# Shaping a minibinder for a DUF1871 protein

The target is a DUF1871 domain-containing protein from Pseudomonadota.

Target sequence: MEENIKLIESLYKRISVILLNEWDPIGVQDFPEAFDEYDSYVAPLYKMLIDKKPLLDIFEYLVWAESEHMGLSTVDRQHTHLVAQKLKDLSG

Starting binder sequence: PSLEERQRRAREALREVLEAAIAEGTVEMAAATTPEAKAAVERLFGRYDGAIAQRIREVKALGDDAPELGPLTRDFLELRRRHRASQ

The predicted pose of the binder on its target:
């Protein structure tokens, strides 16, 4: 029980680190006050990884988050694809 | 203009967008009582997210990080989170 909780928290943390340090579409990684900006995306991505969703699903979720949820007018799809791959690789 | 002056202008542009986003977002959130008005507030926040991201990119392109604007950036993002939680 405790071991499984720590594994879940470790994967959550690894996702959170990638979102802030690699994805960061708004550019807040240098503002410690905003390091929690992407926390709401962690649980949905965790579920996709646990459910073994394909890379395309992860990529489309991140593009949706950038364009629709955050309202960014341009999306660097090549970079977002690399981030999705890094996330997918966490599922091993 | 000098690098220092360009950096100052970029920081001020970011501050202005953040302040406008908070001020307008606060007023429009409080006034939004219909589903259509609430959807318009969501689109407003999206447009400000884009404008803020562009201004952050401009600050970073000049080799700057504008650390004094972190609290204001958090204030805007928190305001947006409150809007989404209220729907």
């Amino acid at each position: 029980m405790e071991e499984n909780i720590k594994l879940i928290e470790s994967l959550y943390k690894r996702i959170s680190v990638i979102l802030l340090n690699e994805w960061d579409p708004i550019g807040v990684q240098d503002f410690p006050e905003a390091f929690d900006e992407y926390d709401s995306y962690v649980a949905p991505l965790y579920k996709m990884l646990i459910d073994k969703k394909p890379l395309l699903d992860i990529f489309e979720y991140l593009v949706w988050a950038e364009s629709e949820h955050m309202g960014l007018s341009t999306v660097d799809r090549q970079h977002t694809h690399l981030v999705a791959q890094k996330l997918k690789d966490l599922s091993g | 203009p000098s690098l220092e002056e360009r950096q100052r202008r970029a920081r001020e542009a970011l501050r202005e967008v953040l302040e406008a986003a908070i001020a307008e977002g606060t007023v429009e959130m409080a006034a939004a009582t219909t589903p259509e008005a609430k959807a318009a507030v969501e689109r407003l926040f999206g447009r400000y997210d884009g404008a803020i991201a562009q201004r952050i990119r401009e600050v970073k392109a000049l080799g700057d990080d504008a650390p004094e604007l972190g609290p204001l950036t958090r204030d805007f993002l928190e305001l947006r989170r409150r809007h989404r939680a209220s729907q």

All structures and binding outcomes here are computed predictions, and none comes from an experiment.

## The contact faces of helices 2 and 3

In binder helix 2, G46 grazes target M70 and G71. How should G46→Q rank against the starting binder, our working design?

Prediction: Below it. The candidate has no reliable bound structure, so we can only suspect that a side chain crowds this spot.

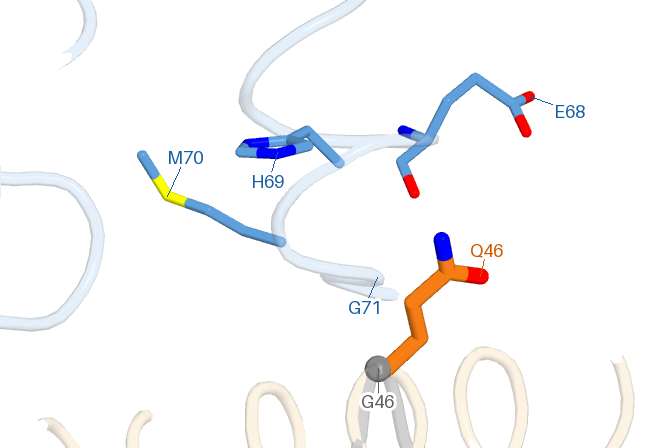
G46→Q overlaid on the working design's pose, with the old residue gray, the new one orange, and target E68, H69, M70 and G71 blue. In every panel, a dashed line is a polar contact in that particular model; the text follows the consensus of the predictions, so the two can differ.

L69, in binder helix 3, brushes target F31. True or false: L69→R binds less tightly than the working design.

Prediction: True, it binds less tightly. Its placement on the target is uncertain. A charged side chain may be a poorer neighbour than leucine for the aromatic ring.

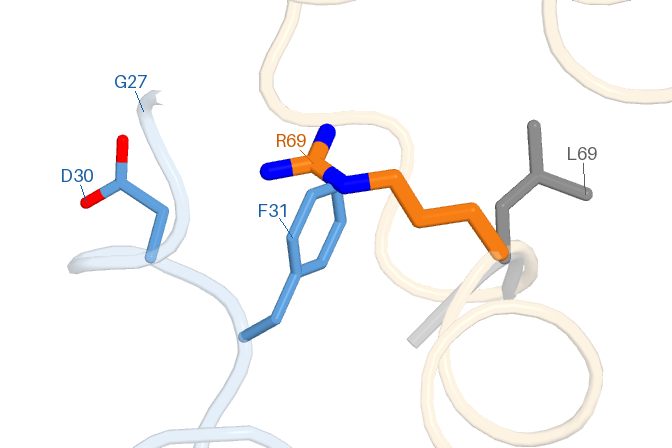
L69→R overlaid on the working design's pose, near target G27, D30 and F31.

Farther along helix 3, R84 rests against target H69 and hydrogen-bonds to its backbone and side chain. Should we prioritize R84→M?

Prediction: No, binding falls. No dependable complex emerges. Methionine is long and flexible too, but presumably cannot replace arginine's hydrogen bonds.

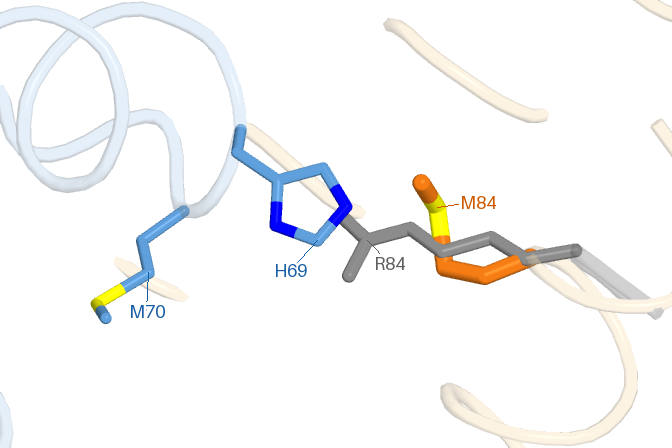
R84→M overlaid on the working design's pose, near target H69 and M70.

Return to binder G46 and its faint contact with target M70 and G71. Where does G46→N rank against the working design?

Prediction: Below it, with no clear binding mode. Both amides fare worse than glycine, which suggests limited room or a backbone shape that suits glycine.

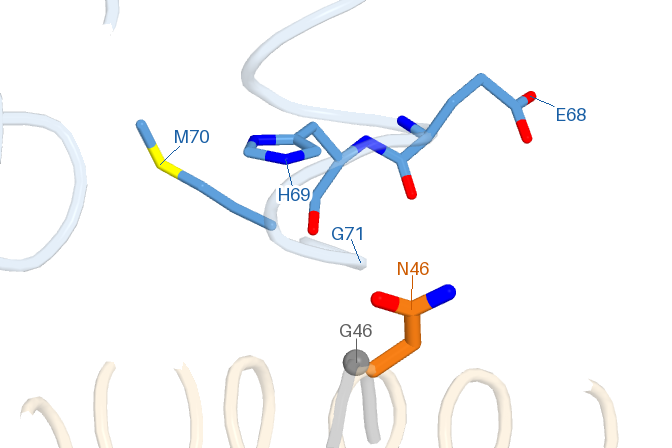
G46→N overlaid on the working design's pose, near target M70 and G71.

In helix 2, binder I52 just reaches target I26. Binder K60 lies against target G27, hydrogen-bonds to its backbone and forms a salt bridge with target D30. True or false: I52→V + K60→R weakens binding.

Prediction: True, binding weakens. The candidate cannot be placed reliably. Both edits preserve chemical character while changing size, and we cannot tell which is responsible.

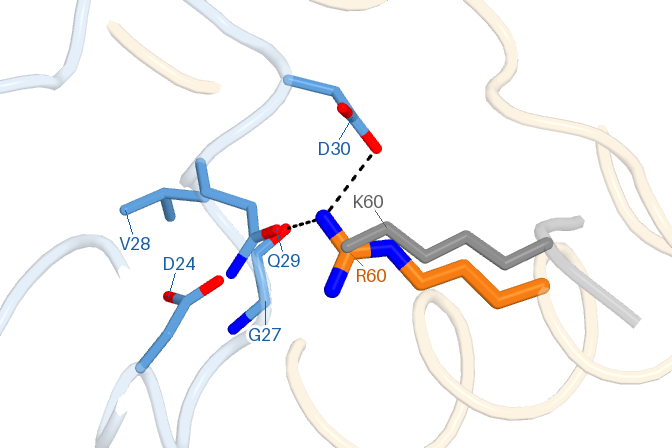
K60→R with target D24, G27 and D30.

Consider binder R84 again, with its hydrogen bonds to target H69. Is R84→S worth prioritizing?

Prediction: No, binding drops, and the starting binder remains the working design. The bound arrangement is unresolved, but serine is probably too short to reach the histidine, a contact this design seems to need.

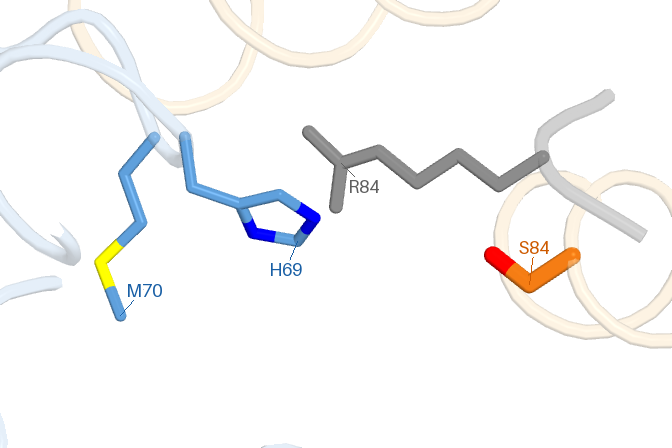
R84→S with target H69 and M70.

## Around target S73 and F31

G50, in binder helix 2, lightly touches target M70, G71 and L72. How should G50→D rank against the working design?

Prediction: Far above it. D50 sits against target L72 and S73 and hydrogen-bonds to both the backbone and side chain of S73. A carboxylate can accept hydrogen bonds from a backbone NH and a hydroxyl, which likely anchors this target loop. G50→D joins the working design.

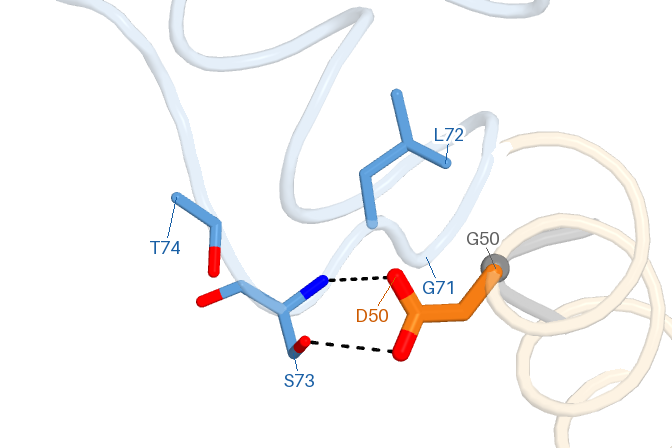
G50→D with target G71, L72, S73 and T74.

Binder loop residue D65 contacts target D30, while T73 in binder helix 3 leans on target F31. True or false: D65→T + T73→L binds less tightly than the working design.

Prediction: False; it binds more tightly, and both edits carry forward. T65 still meets target D30, and L73 spans target V28, F31 and A34. Binder K60 regains a salt bridge to target D30 but loses its hydrogen bond to G27, and binder I56 leaves target I26. Broader hydrophobic contact and less repulsion between aspartates are both plausible, but this candidate cannot separate them.

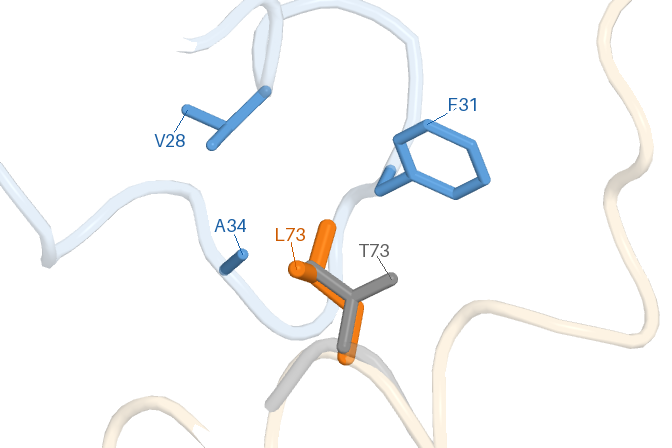
T73→L with target V28, F31 and A34.

Binder L73 now nestles against target V28, F31 and A34. Should L73→F be a priority?

Prediction: No, binding falls. F73 keeps target V28 and F31 but loses A34, which binder L77 picks up. The rigid ring probably fits this patch less well than branched leucine.

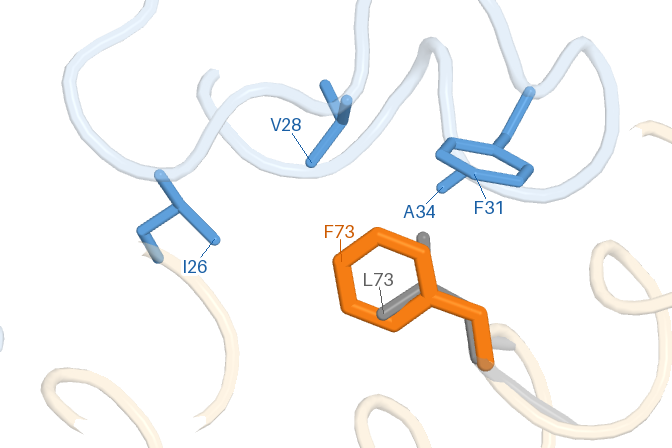
L73→F with target I26, V28, F31 and A34.

G25, in binder helix 1, has no lasting target contact, and binder K60 pairs with target D30. Where does G25→L + K60→R rank?

Prediction: Below the working design. L25 makes no consistent contact either, R60 keeps the salt bridge, and binder L73 loses target V28, perhaps through a shift in packing. K60→R has now appeared in two poorer candidates, though never alone, so its own effect is unknown.

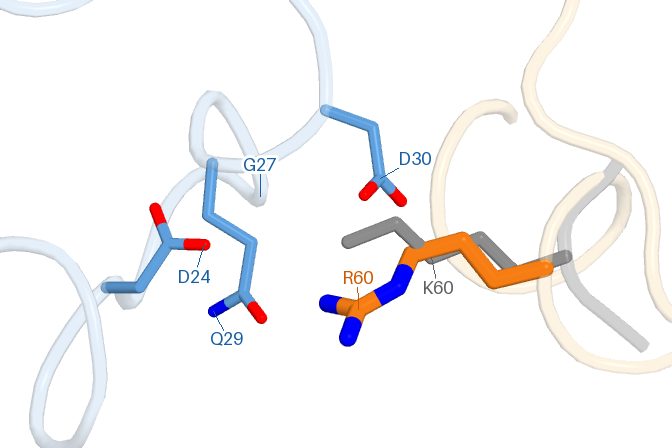
K60→R with target D24, G27, Q29 and D30.

Binder loop residue A66 skims target F31, and L77 in helix 3 rests on target E37. True or false: A66→Y + L77→H loosens binding.

Prediction: True, and by a wide margin. There is no trustworthy complex to inspect. Tyrosine might crowd the loop, or histidine might disrupt leucine's nonpolar packing.

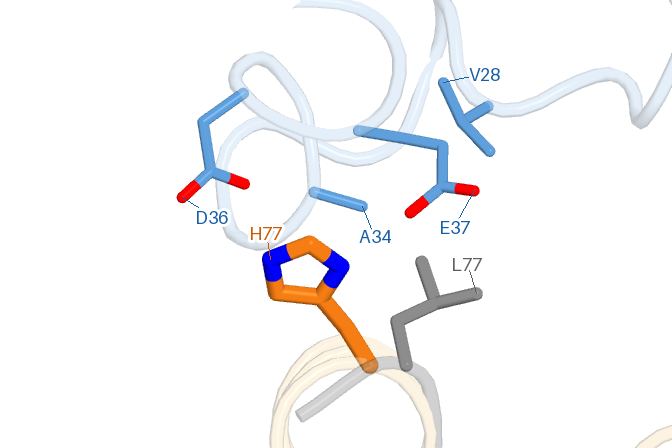
L77→H overlaid on the working design's pose, near target A34, D36 and E37.

## Polar contacts at target H69, S73 and D30

In the current working design, R84 lies against target H69 and hydrogen-bonds to its backbone. Should we prioritize R84→S in this setting?

Prediction: No particular reason to; binding is about the same, and R84 stays. S84 has no persistent target contact, while binder K60 recovers its hydrogen bond to the target G27 backbone. The same edit hurt the starting binder, so the contacts added since then may make this one dispensable.

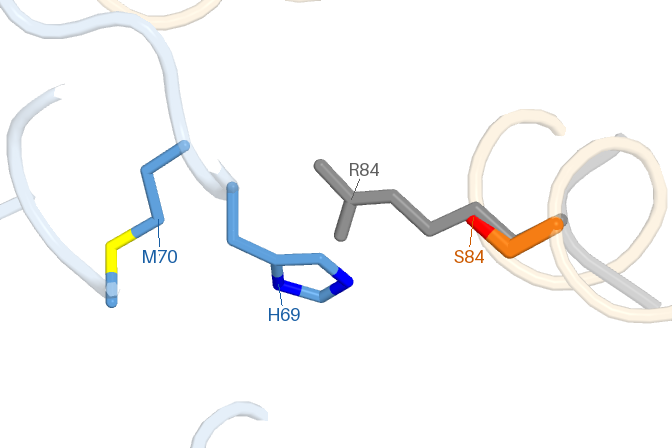
R84→S beside target H69 and M70.

Binder G46 grazes target M70 and G71, while binder D50 contacts target L72 and hydrogen-bonds to the backbone and side chain of S73. How should G46→A + D50→H rank?

Prediction: Below the working design. A46 only brushes target G71. H50 keeps a hydrogen bond to the target S73 side chain but loses the backbone bond and the packing. That loss is a likely cause, although alanine may contribute, since the other replacements for G46 also fare worse.

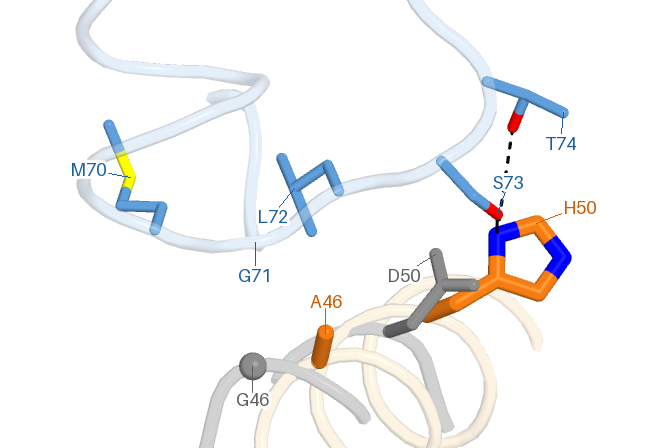
G46→A + D50→H with target M70, G71, L72 and S73.

Binder K60 forms a salt bridge with target D30. True or false: K60→Q binds less tightly than the working design.

Prediction: False; binding is roughly equal. Q60 hydrogen-bonds to target D30, suggesting that a neutral polar partner is enough here. The working design keeps K60.

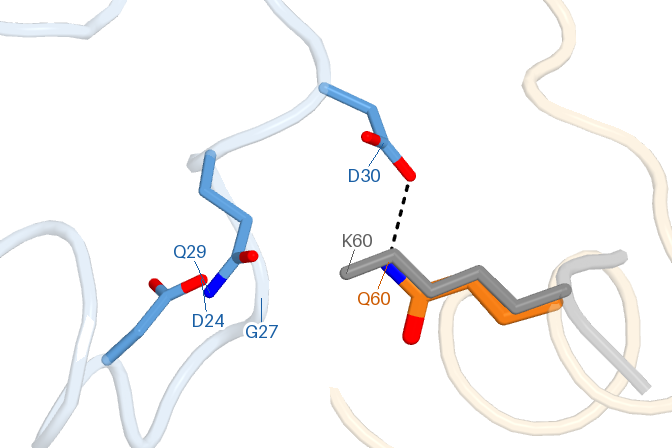
K60→Q with target D24, G27, Q29 and D30.

Binder R84 still contacts target H69 and bonds to its backbone. Does R84→Y deserve priority?

Prediction: Not especially; binding is essentially unchanged. Y84 hardly reaches the histidine, again implying that this design depends little on that hydrogen bond. R84 stays.

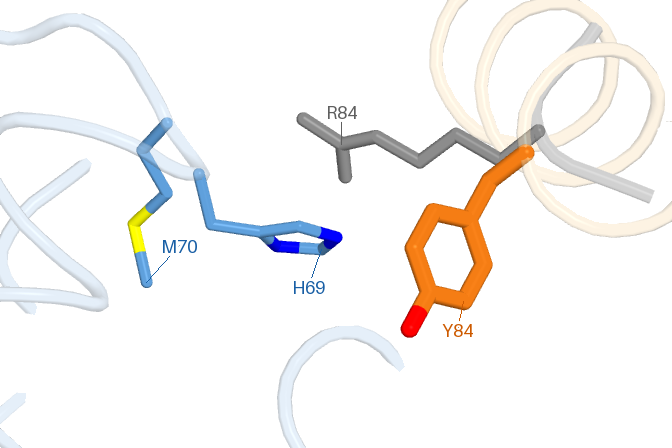
R84→Y with target H69 and M70.

## Around target I26 and along helix 3

D49, in binder helix 2, now makes only glancing contact with target I26, M70 and L72. Where should D49→T rank against the working design?

Prediction: Far above it. T49 settles against target I26. These target neighbours are all hydrophobic, so threonine probably helps by offering a methyl group and avoiding the cost of partly burying a charge. D49→T is carried forward.

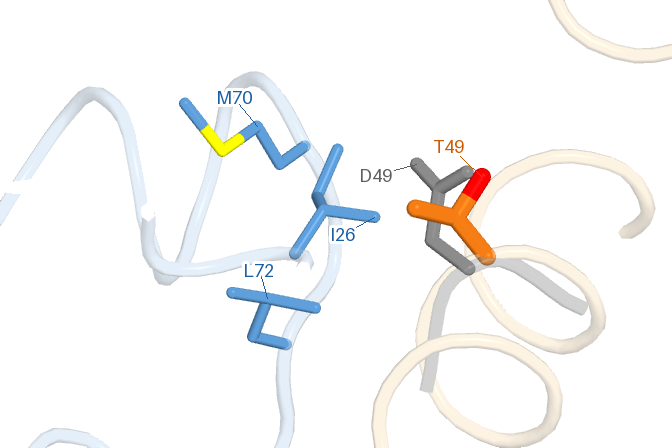
D49→T with target I26, M70 and L72.

D75, in binder helix 3, has no regular contact with the target. True or false: D75→N weakens binding.

Prediction: False; binding is about equal, and D75 stays. N75 also stays clear of the target. Neighbouring binder R74 gains a hydrogen bond to the target E33 backbone and a salt bridge with target D36, yet these bring no evident benefit.

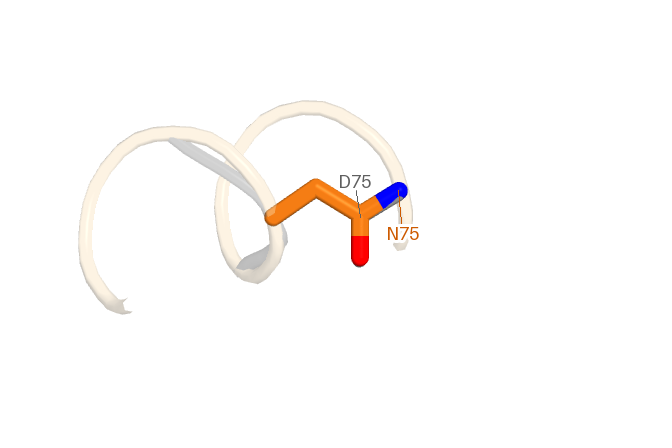
D75→N, with no target residue close enough to draw.

A53, in binder helix 2, sits against target I26, and binder T65 against target D30. Should we prioritize A53→W + T65→R?

Prediction: No, binding falls sharply. W53 keeps contact with target I26 and hydrogen-bonds to the P25 backbone, but R65 only grazes target D30 and F31, and binder R81 loses its salt bridge to target D36. The bulky tryptophan may shift the binder, though either edit could be responsible.

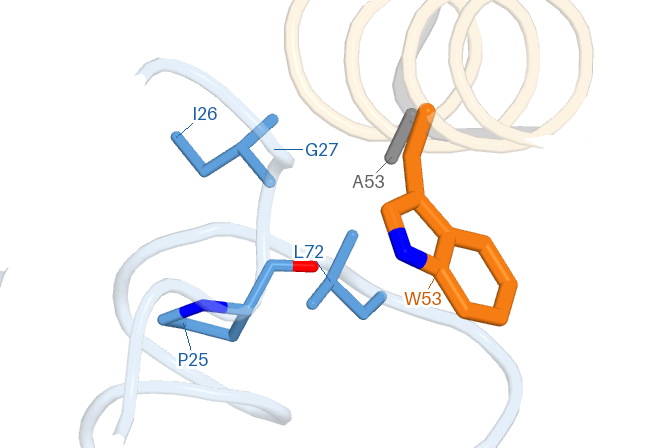
A53→W with target P25, I26, G27 and L72.

Binder R57, in helix 2, brushes target P25, and binder G70, in helix 3, just reaches target F31 and E33. How should R57→L + G70→H rank?

Prediction: Below the working design. L57 has no stable target contact. H70 lies against target F31 and hydrogen-bonds to the D30 backbone, while binder K60 loses its salt bridge to that aspartate. Losing it without a substitute at position 60 may matter, but the two edits' effects cannot be separated.

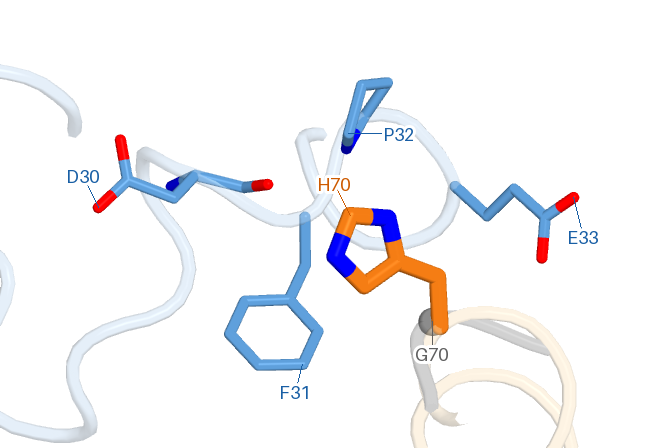
G70→H with target D30, F31, P32 and E33.

## What the target surface wants

The best design of the series carries D49→T + G50→D + D65→T + T73→L. It has a confidently modelled interface and is predicted to bind far better than the start.

Final sequence: PSLEERQRRAREALREVLEAAIAEGTVEMAAATTPEAKAAVERLFGRYTDAIAQRIREVKALGDTAPELGPLLRDFLELRRRHRASQ

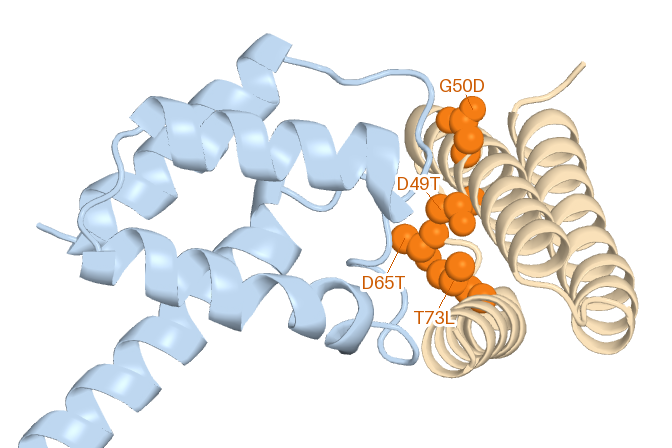
The whole final complex, with the target pale blue, the binder pale orange and side chains that differ from the start as orange spheres.

The predictions most clearly favor two neighbours in binder helix 2: a small, uncharged threonine at 49 against target I26, and an aspartate at 50 to hydrogen-bond with target S73. Removing a carboxylate helps at one position and adding one helps at the next, so match each side chain to its immediate partners.

They also favor leucine at binder 73, against target F31 and A34, together with threonine at 65 beside target D30. Binder position 60 can meet that aspartate with either lysine or glutamine. Position 84 favors arginine in the starting binder but tolerates serine or tyrosine in a later design.

The rest of the modelled interface places binder A53 on target I26, I56 on target G27 and F31, R74 on target E33, and L77 on target E37. Binder R80 hydrogen-bonds to the backbone of target H69 and M70, and binder R81 pairs with acidic target D36 and E37. None of these binder positions is edited alone.

The predictions argue against amides in place of binder G46, arginine at 69 and phenylalanine at 73. Less certainly, because the evidence comes from paired edits, they discourage large rings at binder positions 53, 66 and 70, histidine at 50 or 77, and arginine at 60 or 65.